Q: The target is a DUF5071 domain-containing protein from an unclassified Mesorhizobium: MCREWSQMIDAQRLLPRSKRDVDSIPFIIKAGYPAIAPILDELLDWTADSNWPVARPLADFLVTLGHR

The starting binder is a nanobody: QVQLQESGGGLVQAGGSLRLSCTTSGFTVSSYNVSWFRQAPGEEREFVGAILRRSGYTDYADSVEGRFTISRDNAKNTFYLQMNSLKTEDTAVYYCARLSPGGGGLSNPNSMDVWGQGTQVTVSS

Predicted starting complex, target first:
Amino acid sequence: MCREWSQMIDAQRLLPRSKRDVDSIPFIIKAGYPAIAPILDELLDWTADSNWPVARPLADFLVTLGHR
Amino acid sequence: QVQLQESGGGLVQAGGSLRLSCTTSGFTVSSYNVSWFRQAPGEEREFVGAILRRSGYTDYADSVEGRFTISRDNAKNTFYLQMNSLKTEDTAVYYCARLSPGGGGLSNPNSMDVWGQGTQVTVSS
Repeated sequence: MCREWSQMIDAQRLLPRSKRDVDSIPFIIKAGYPAIAPILDELLDWTADSNWPVARPLADFLVTLGHR
Repeated sequence: QVQLQESGGGLVQAGGSLRLSCTTSGFTVSSYNVSWFRQAPGEEREFVGAILRRSGYTDYADSVEGRFTISRDNAKNTFYLQMNSLKTEDTAVYYCARLSPGGGGLSNPNSMDVWGQGTQVTVSS
């Protein structure tokens, strides 16, 4: 009956798979807040080294969520 | 209160293996990113590798990739650096360090807020 809500996207599956997994970023952005709320702490980890290809685009997106 | 203590260093012949431990206290090991660095006499501290707190994703310097492996044991509050196929160039004091929240990078020594005292690894030919 209410199959769609029981099959909500597992936010964990949106996480980058490596420091170079920039292709994951558009899907994270598209899901947006609040869908990514459960993984925000872990997304911050992927910005932990600015030399990683995923770090800048992810950091830029996360700044837009804080509005601070 | 927050402390890191390296152990397991020593003298080993080239081609050998050694496992370093980094025992922690005052923080939950799964709550912080940890990096390993090394420093030879007269040189700057060099990034060796790191482990991300939640995913356990590991990243390594090119010079050690394929030979060194980082792991952790949450129950023992310990991080490990397994070093295989050791070379004389690996001779250094090895440090574990905790990444400061909001720090600039896992490979940047200036981003670390807590350091261990270091353990000497000497690789002889």

Where do they meet?

A: Every structure and verdict here is computed, and none reflects a measured affinity. Numbering is sequential along each chain, without an antibody scheme.

The target offers an acidic helix bearing D41, E42, D45 and W46, with K19, D49 and W52 in loops. In the binder's CDR2, L52 and Y57 rest against both tryptophans, while R53, R54 and D59 form salt bridges with target D45, D41 and K19, respectively. In CDR3, L106 lies against target A48, D49 and W52.

Q: Can the G105→S variant out-bind the starting nanobody?

A: Yes, it is predicted to, and it becomes the current lead. In CDR3, glycine only grazes target A48 and D49, and serine adds a faint touch on N51. Elsewhere, binder N33 and the R54 backbone gain hydrogen bonds to target D45, while binder S107 loses one to D49. Serine is less flexible than glycine, so it may act through the loop's shape.

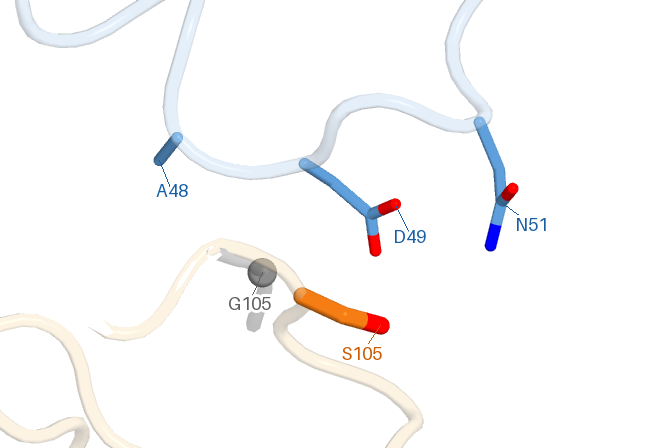
G105→S is shown with the old side chain gray, the new one orange, and target A48, D49 and N51 blue. Only one of the repeated predictions is pictured each time, with dashes for its possible hydrogen bonds; only those that persist from model to model count as bonds in the text.

Q: Rate L52→Y/D59→Q: helps, hurts, or neutral?

A: It hurts predicted binding badly, leaving no reliable pose. Binder L52 normally fits against target D45, W46 and W52, and D59 pairs with target K19. Tyrosine may crowd that space, and glutamine removes the charge, but their effects cannot be separated here.

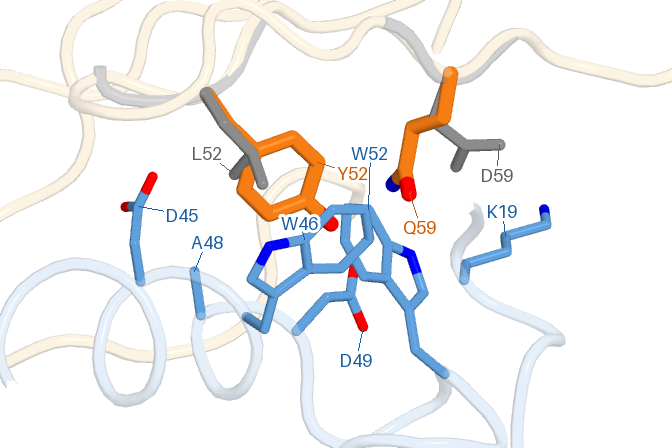
L52→Y/D59→Q is laid onto the earlier design's pose, beside target K19, D45, W46, A48, D49 and W52.

Q: Tell me plainly whether R53→Y/Y57→F helps or harms binding.

A: It harms predicted binding severely. Binder R53 has salt bridges to target D41 and D45 in the current lead, whereas tyrosine finds no lasting partner. Phenylalanine at 57 lacks a hydroxyl, loses the hydrogen bond to the target K19 backbone, and touches only W46. Either replacement could be responsible.

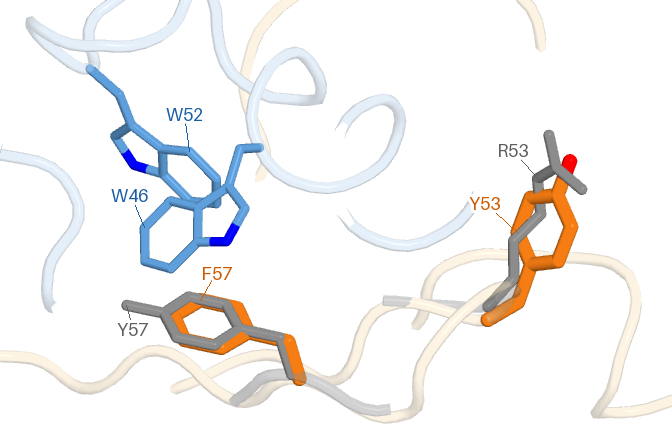
R53→Y/Y57→F appears near target W46 and W52, with the old binder laid onto the new pose.

Q: If the R54→K/S105→E variant were made, would it lose grip on the target?

A: No, its predicted grip stays about the same. Lysine preserves the salt bridge to target D41. Glutamate hydrogen-bonds to target S50 but brings negative charge close to D49, and binder G104 loses its own bonds to S50. The gains and losses may cancel, and neither replacement is kept.

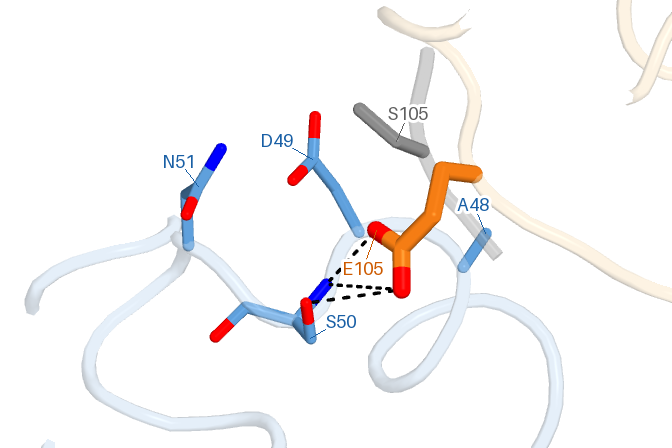
S105→E is shown with target A48, D49, S50 and N51.

Q: Can the S55→G variant out-bind the current lead?

A: No, it falls short in the prediction. This CDR2 serine brushes target E42, D45 and W46, and glycine brushes only E42. Binder N33 also loses its bond to target D45, and L52 its contact with target W46. With these neighbors, glycine may let the loop settle less favorably.

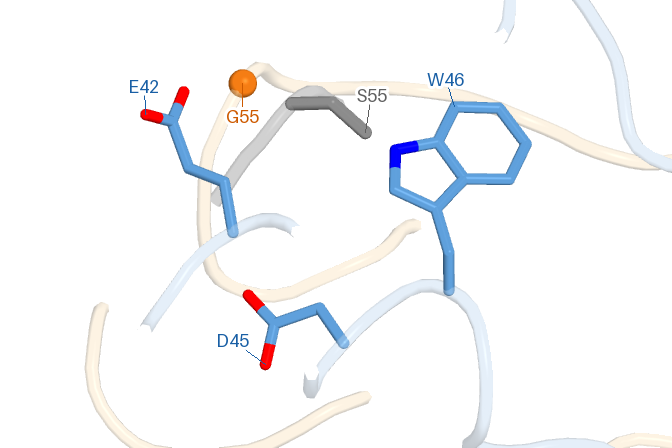
S55→G is shown with target E42, D45 and W46.

Q: How does R54→Y/D59→Q rate: helpful, hurtful, or neutral?

A: It hurts computed binding. Tyrosine still lies against target D41, and glutamine still hydrogen-bonds to target W52, but neither is charged, so the salt bridges to D41 and K19 disappear. Binder R53 also loses its bridge to D45. Lost charge pairing is a plausible cause, though neither replacement can be singled out.

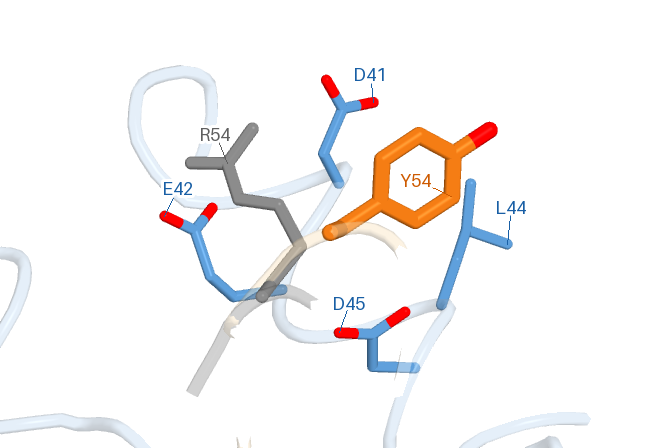
R54→Y is shown with target D41, E42, L44 and D45.

Q: Plainly, does Y57→T help or harm?

A: Neither, really: predicted binding is about level, and the current lead stays. Threonine keeps contact with target W46 but gives up S18, K19 and W52. Meanwhile, binder R54 settles against target D41 and L44, and S55 against E42. The large ring seems dispensable, perhaps because these helix contacts compensate.

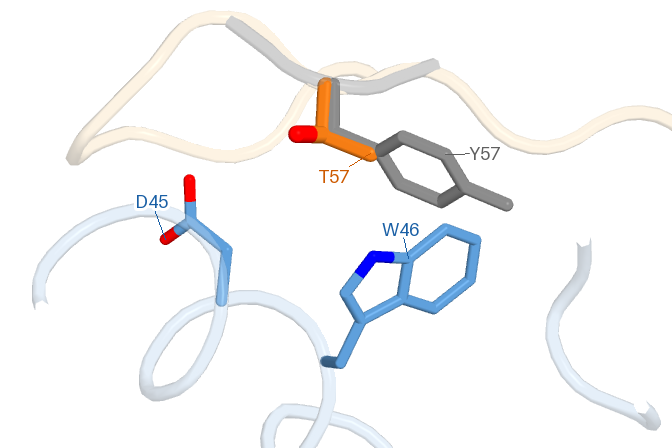
Y57→T appears near target D45 and W46, with the old binder laid onto the new pose.

Q: Would the L106→H variant lose grip?

A: Yes, its modelled grip loosens sharply, and no dependable pose emerges. Binder L106 rests on target D49 and W52, with its backbone hydrogen-bonded to D49. A flat, polar histidine probably fits against that tryptophan less well than hydrophobic leucine.

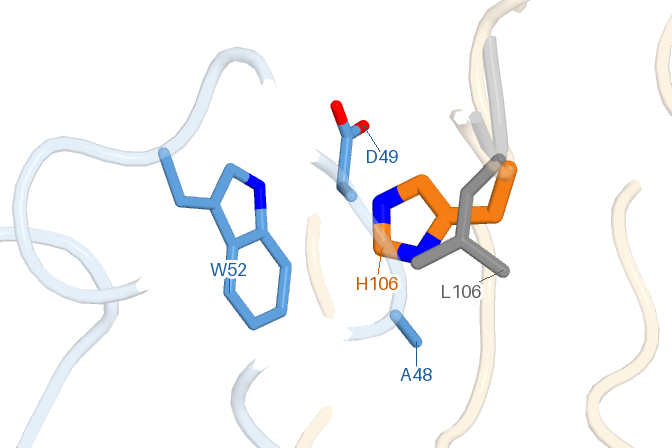
L106→H is shown with target A48, D49 and W52.

Q: Can N33→S/L106→Y out-bind the current lead?

A: No, it is predicted to fall far short, with no trustworthy placement. In CDR1, serine may be too short to reach target D45 as N33 does, while tyrosine may be too bulky for leucine's place beside target W52. This pair alone cannot apportion the loss.

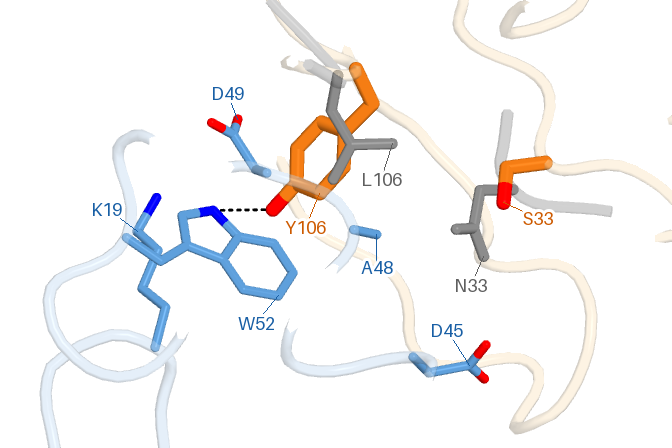
N33→S/L106→Y is shown with target K19, D45, A48, D49 and W52.

Q: Rate L106→I: helps, hurts, or neutral?

A: It hurts predicted binding. Isoleucine still meets target D49 and W52, and its backbone bonds to A48 instead of D49. However, binder N33, L52 and Y57 lose contacts with target D45, W46 and K19, respectively. Since both isomers are hydrophobic, shape seems to matter: branching nearer the backbone may shift how the binder sits.

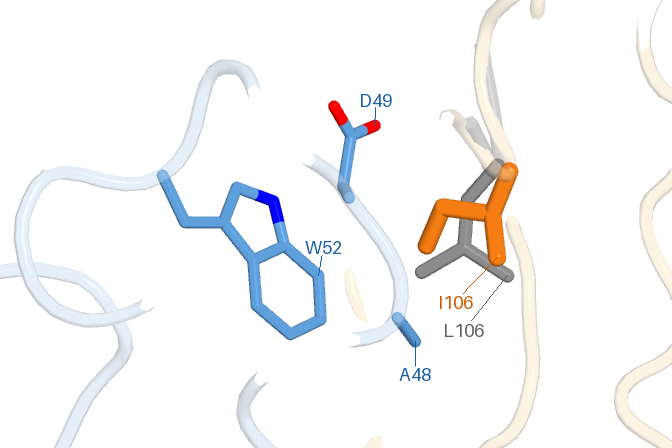
L106→I is shown with target A48, D49 and W52.

Q: Tell me plainly whether S55→N/S105→F helps or harms.

A: It harms predicted binding greatly, and the pose becomes uncertain. Both serines only skim the target, S55 by the acidic helix and S105 by A48, D49 and N51. The larger side chains might disturb their loops, but there are no reliable new contacts to explain the result.

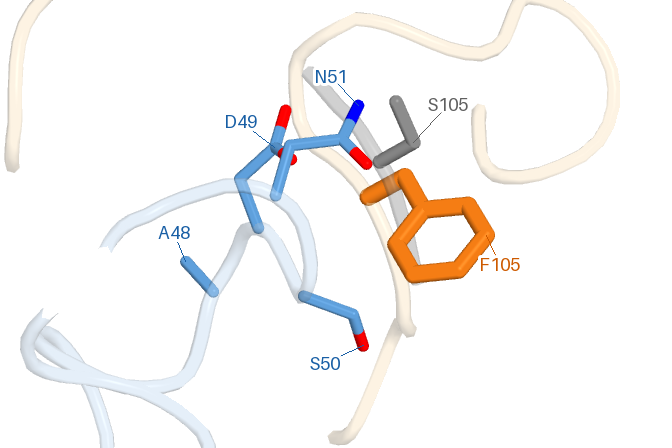
S105→F is shown with target A48, D49, S50 and N51.

Q: If Y57→T/G104→R were made, would it lose grip?

A: No, its grip is expected to tighten, and both replacements join S105 in the current lead. Threonine again touches target W46, and binder L52 and R54 gain packing along the helix. Because Y57→T alone ties, the CDR3 arginine appears to supply the gain, at least alongside threonine. Its contacts do not explain why, as it makes the same backbone bonds to target S50 as glycine. Longer-range attraction to the acidic surface is one possibility.

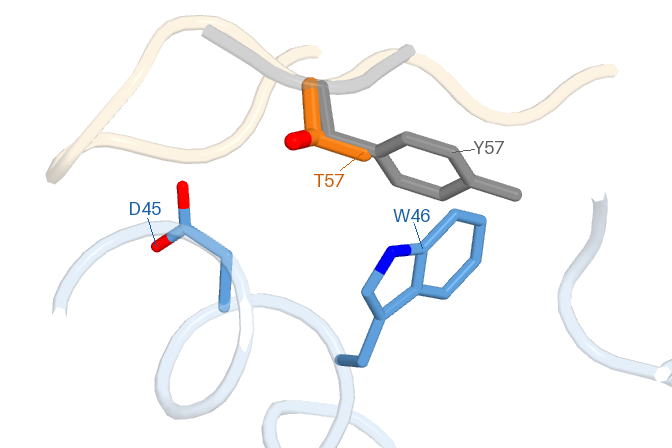
Y57→T appears beside target D45 and W46, with the old binder laid onto the new pose.

Q: Can T57→H out-bind this new lead?

A: No, its computed binding falls short. Histidine rests against target W46 just as threonine does, so the contacts offer no explanation.

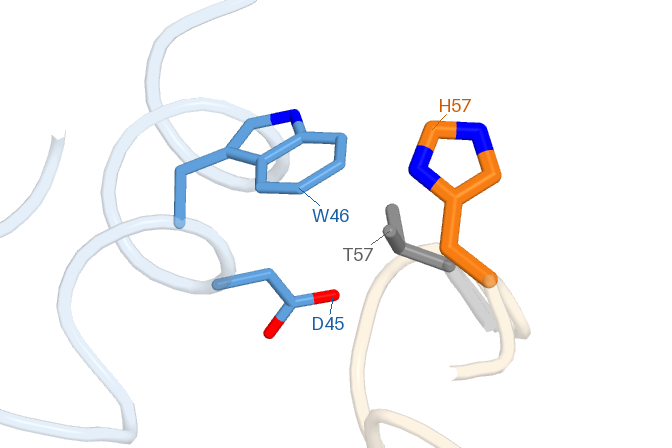
T57→H is shown with target D45 and W46.

Q: Does L52→R help, hurt, or leave things level?

A: It hurts predicted binding heavily, with no convincing pose. Binder L52 now nestles against target D45, A48 and W52. Arginine might seem a match for the aspartate, but alanine and tryptophan make this spot largely nonpolar, probably a poor home for a long, charged side chain.

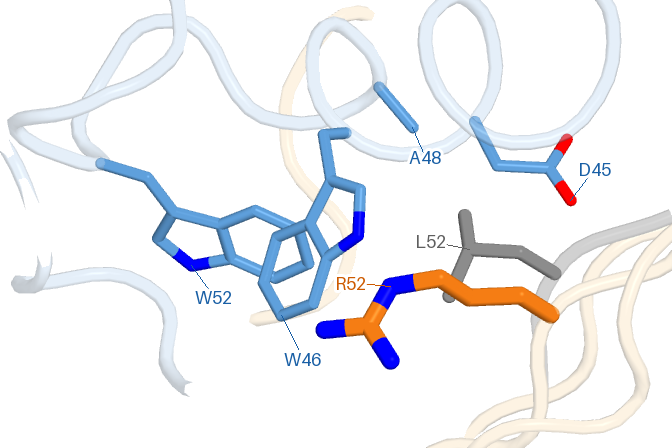
L52→R is shown with target D45, W46, A48 and W52.

Q: In plain terms, does R54→K/L106→Y help or harm?

A: It harms modelled binding severely, and the binder cannot be placed reliably. In the current lead, R54 lies along target D41, L44 and D45, and L106 against target W52. Tyrosine is the likelier cause, given the other losses at 106 and the earlier tie involving lysine, but this pair does not isolate it.

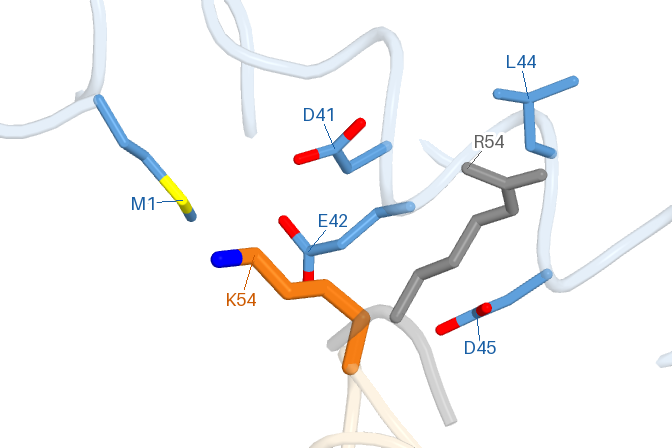
R54→K is shown with target M1, D41, E42, L44 and D45.

Q: Would T57→V/L106→N lose grip on the target?

A: Yes, its predicted grip loosens drastically, leaving no credible pose. Valine removes threonine's hydroxyl near target W46, and asparagine puts a polar amide where leucine meets target W52. Losing that hydrophobic contact could explain the drop, though valine may contribute.

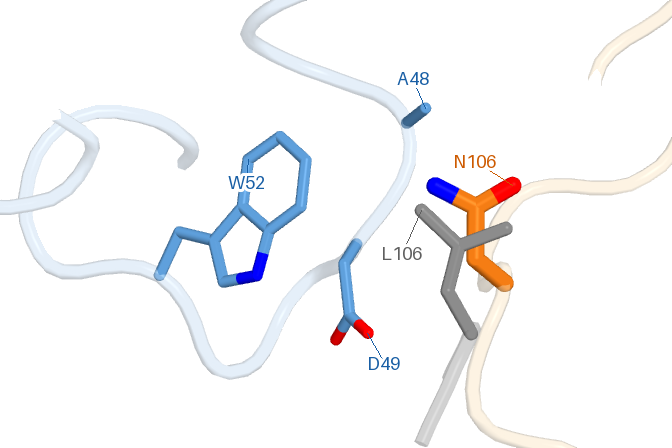
L106→N is shown with target A48, D49 and W52.

Q: Can S55→G out-bind the current lead, now that it carries T57 and R104?

A: Yes, it is predicted to, and the replacement is kept. Serine's contact with target E42 and its side-chain bond to D45 disappear, but its backbone bond to D45 remains. The backbones of binder G56 and T57 now bond to D45 too. Glycine's flexibility may let this version of the loop curl around the carboxylate. The same replacement hurts alongside Y57 and G104, so its value depends on the surrounding sequence.

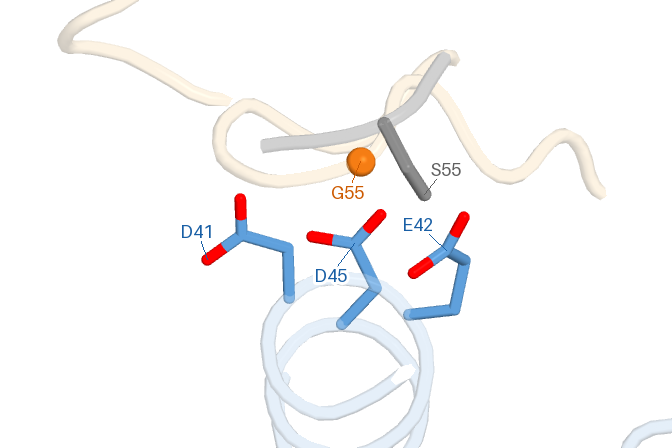
S55→G is shown with target D41, E42 and D45.

Q: Which design is best overall?

A: The one carrying S55→G/Y57→T/G104→R/G105→S, which has a confidently modelled interface and is predicted to bind far better than the start. Its sequence is: QVQLQESGGGLVQAGGSLRLSCTTSGFTVSSYNVSWFRQAPGEEREFVGAILRRGGTTDYADSVEGRFTISRDNAKNTFYLQMNSLKTEDTAVYYCARLSPGGRSLSNPNSMDVWGQGTQVTVSS

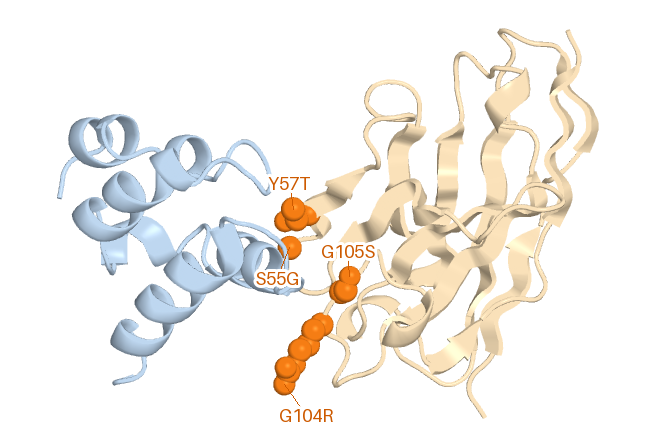
The whole final complex shows the target in pale blue, the binder in pale orange, and side chains that differ from the start as orange spheres.

Q: What does this target want from a binder?

A: The predictions favor leucines at binder 52 and 106, both against target W52. They also favor a CDR2 backbone that hydrogen-bonds to target D45 from positions 54 through 57, with glycine at 55 once T57 and R104 are present. Binder T57 adds a side-chain bond to D45 and contact with W46, while R54 lies along target D41 and L44.

Around that core, acidic binder D59 and framework D62 pair with target K19 and R20. In CDR3, the predictions prefer serine at 105 and arginine at 104, whose backbone holds target S50.

They disfavor arginine at binder 52, histidine at 57, and histidine or even isoleucine at 106. Tyrosine at 52 or 106, asparagine at 106 and loss of the charge at 59 also look risky, though that evidence comes only from paired replacements.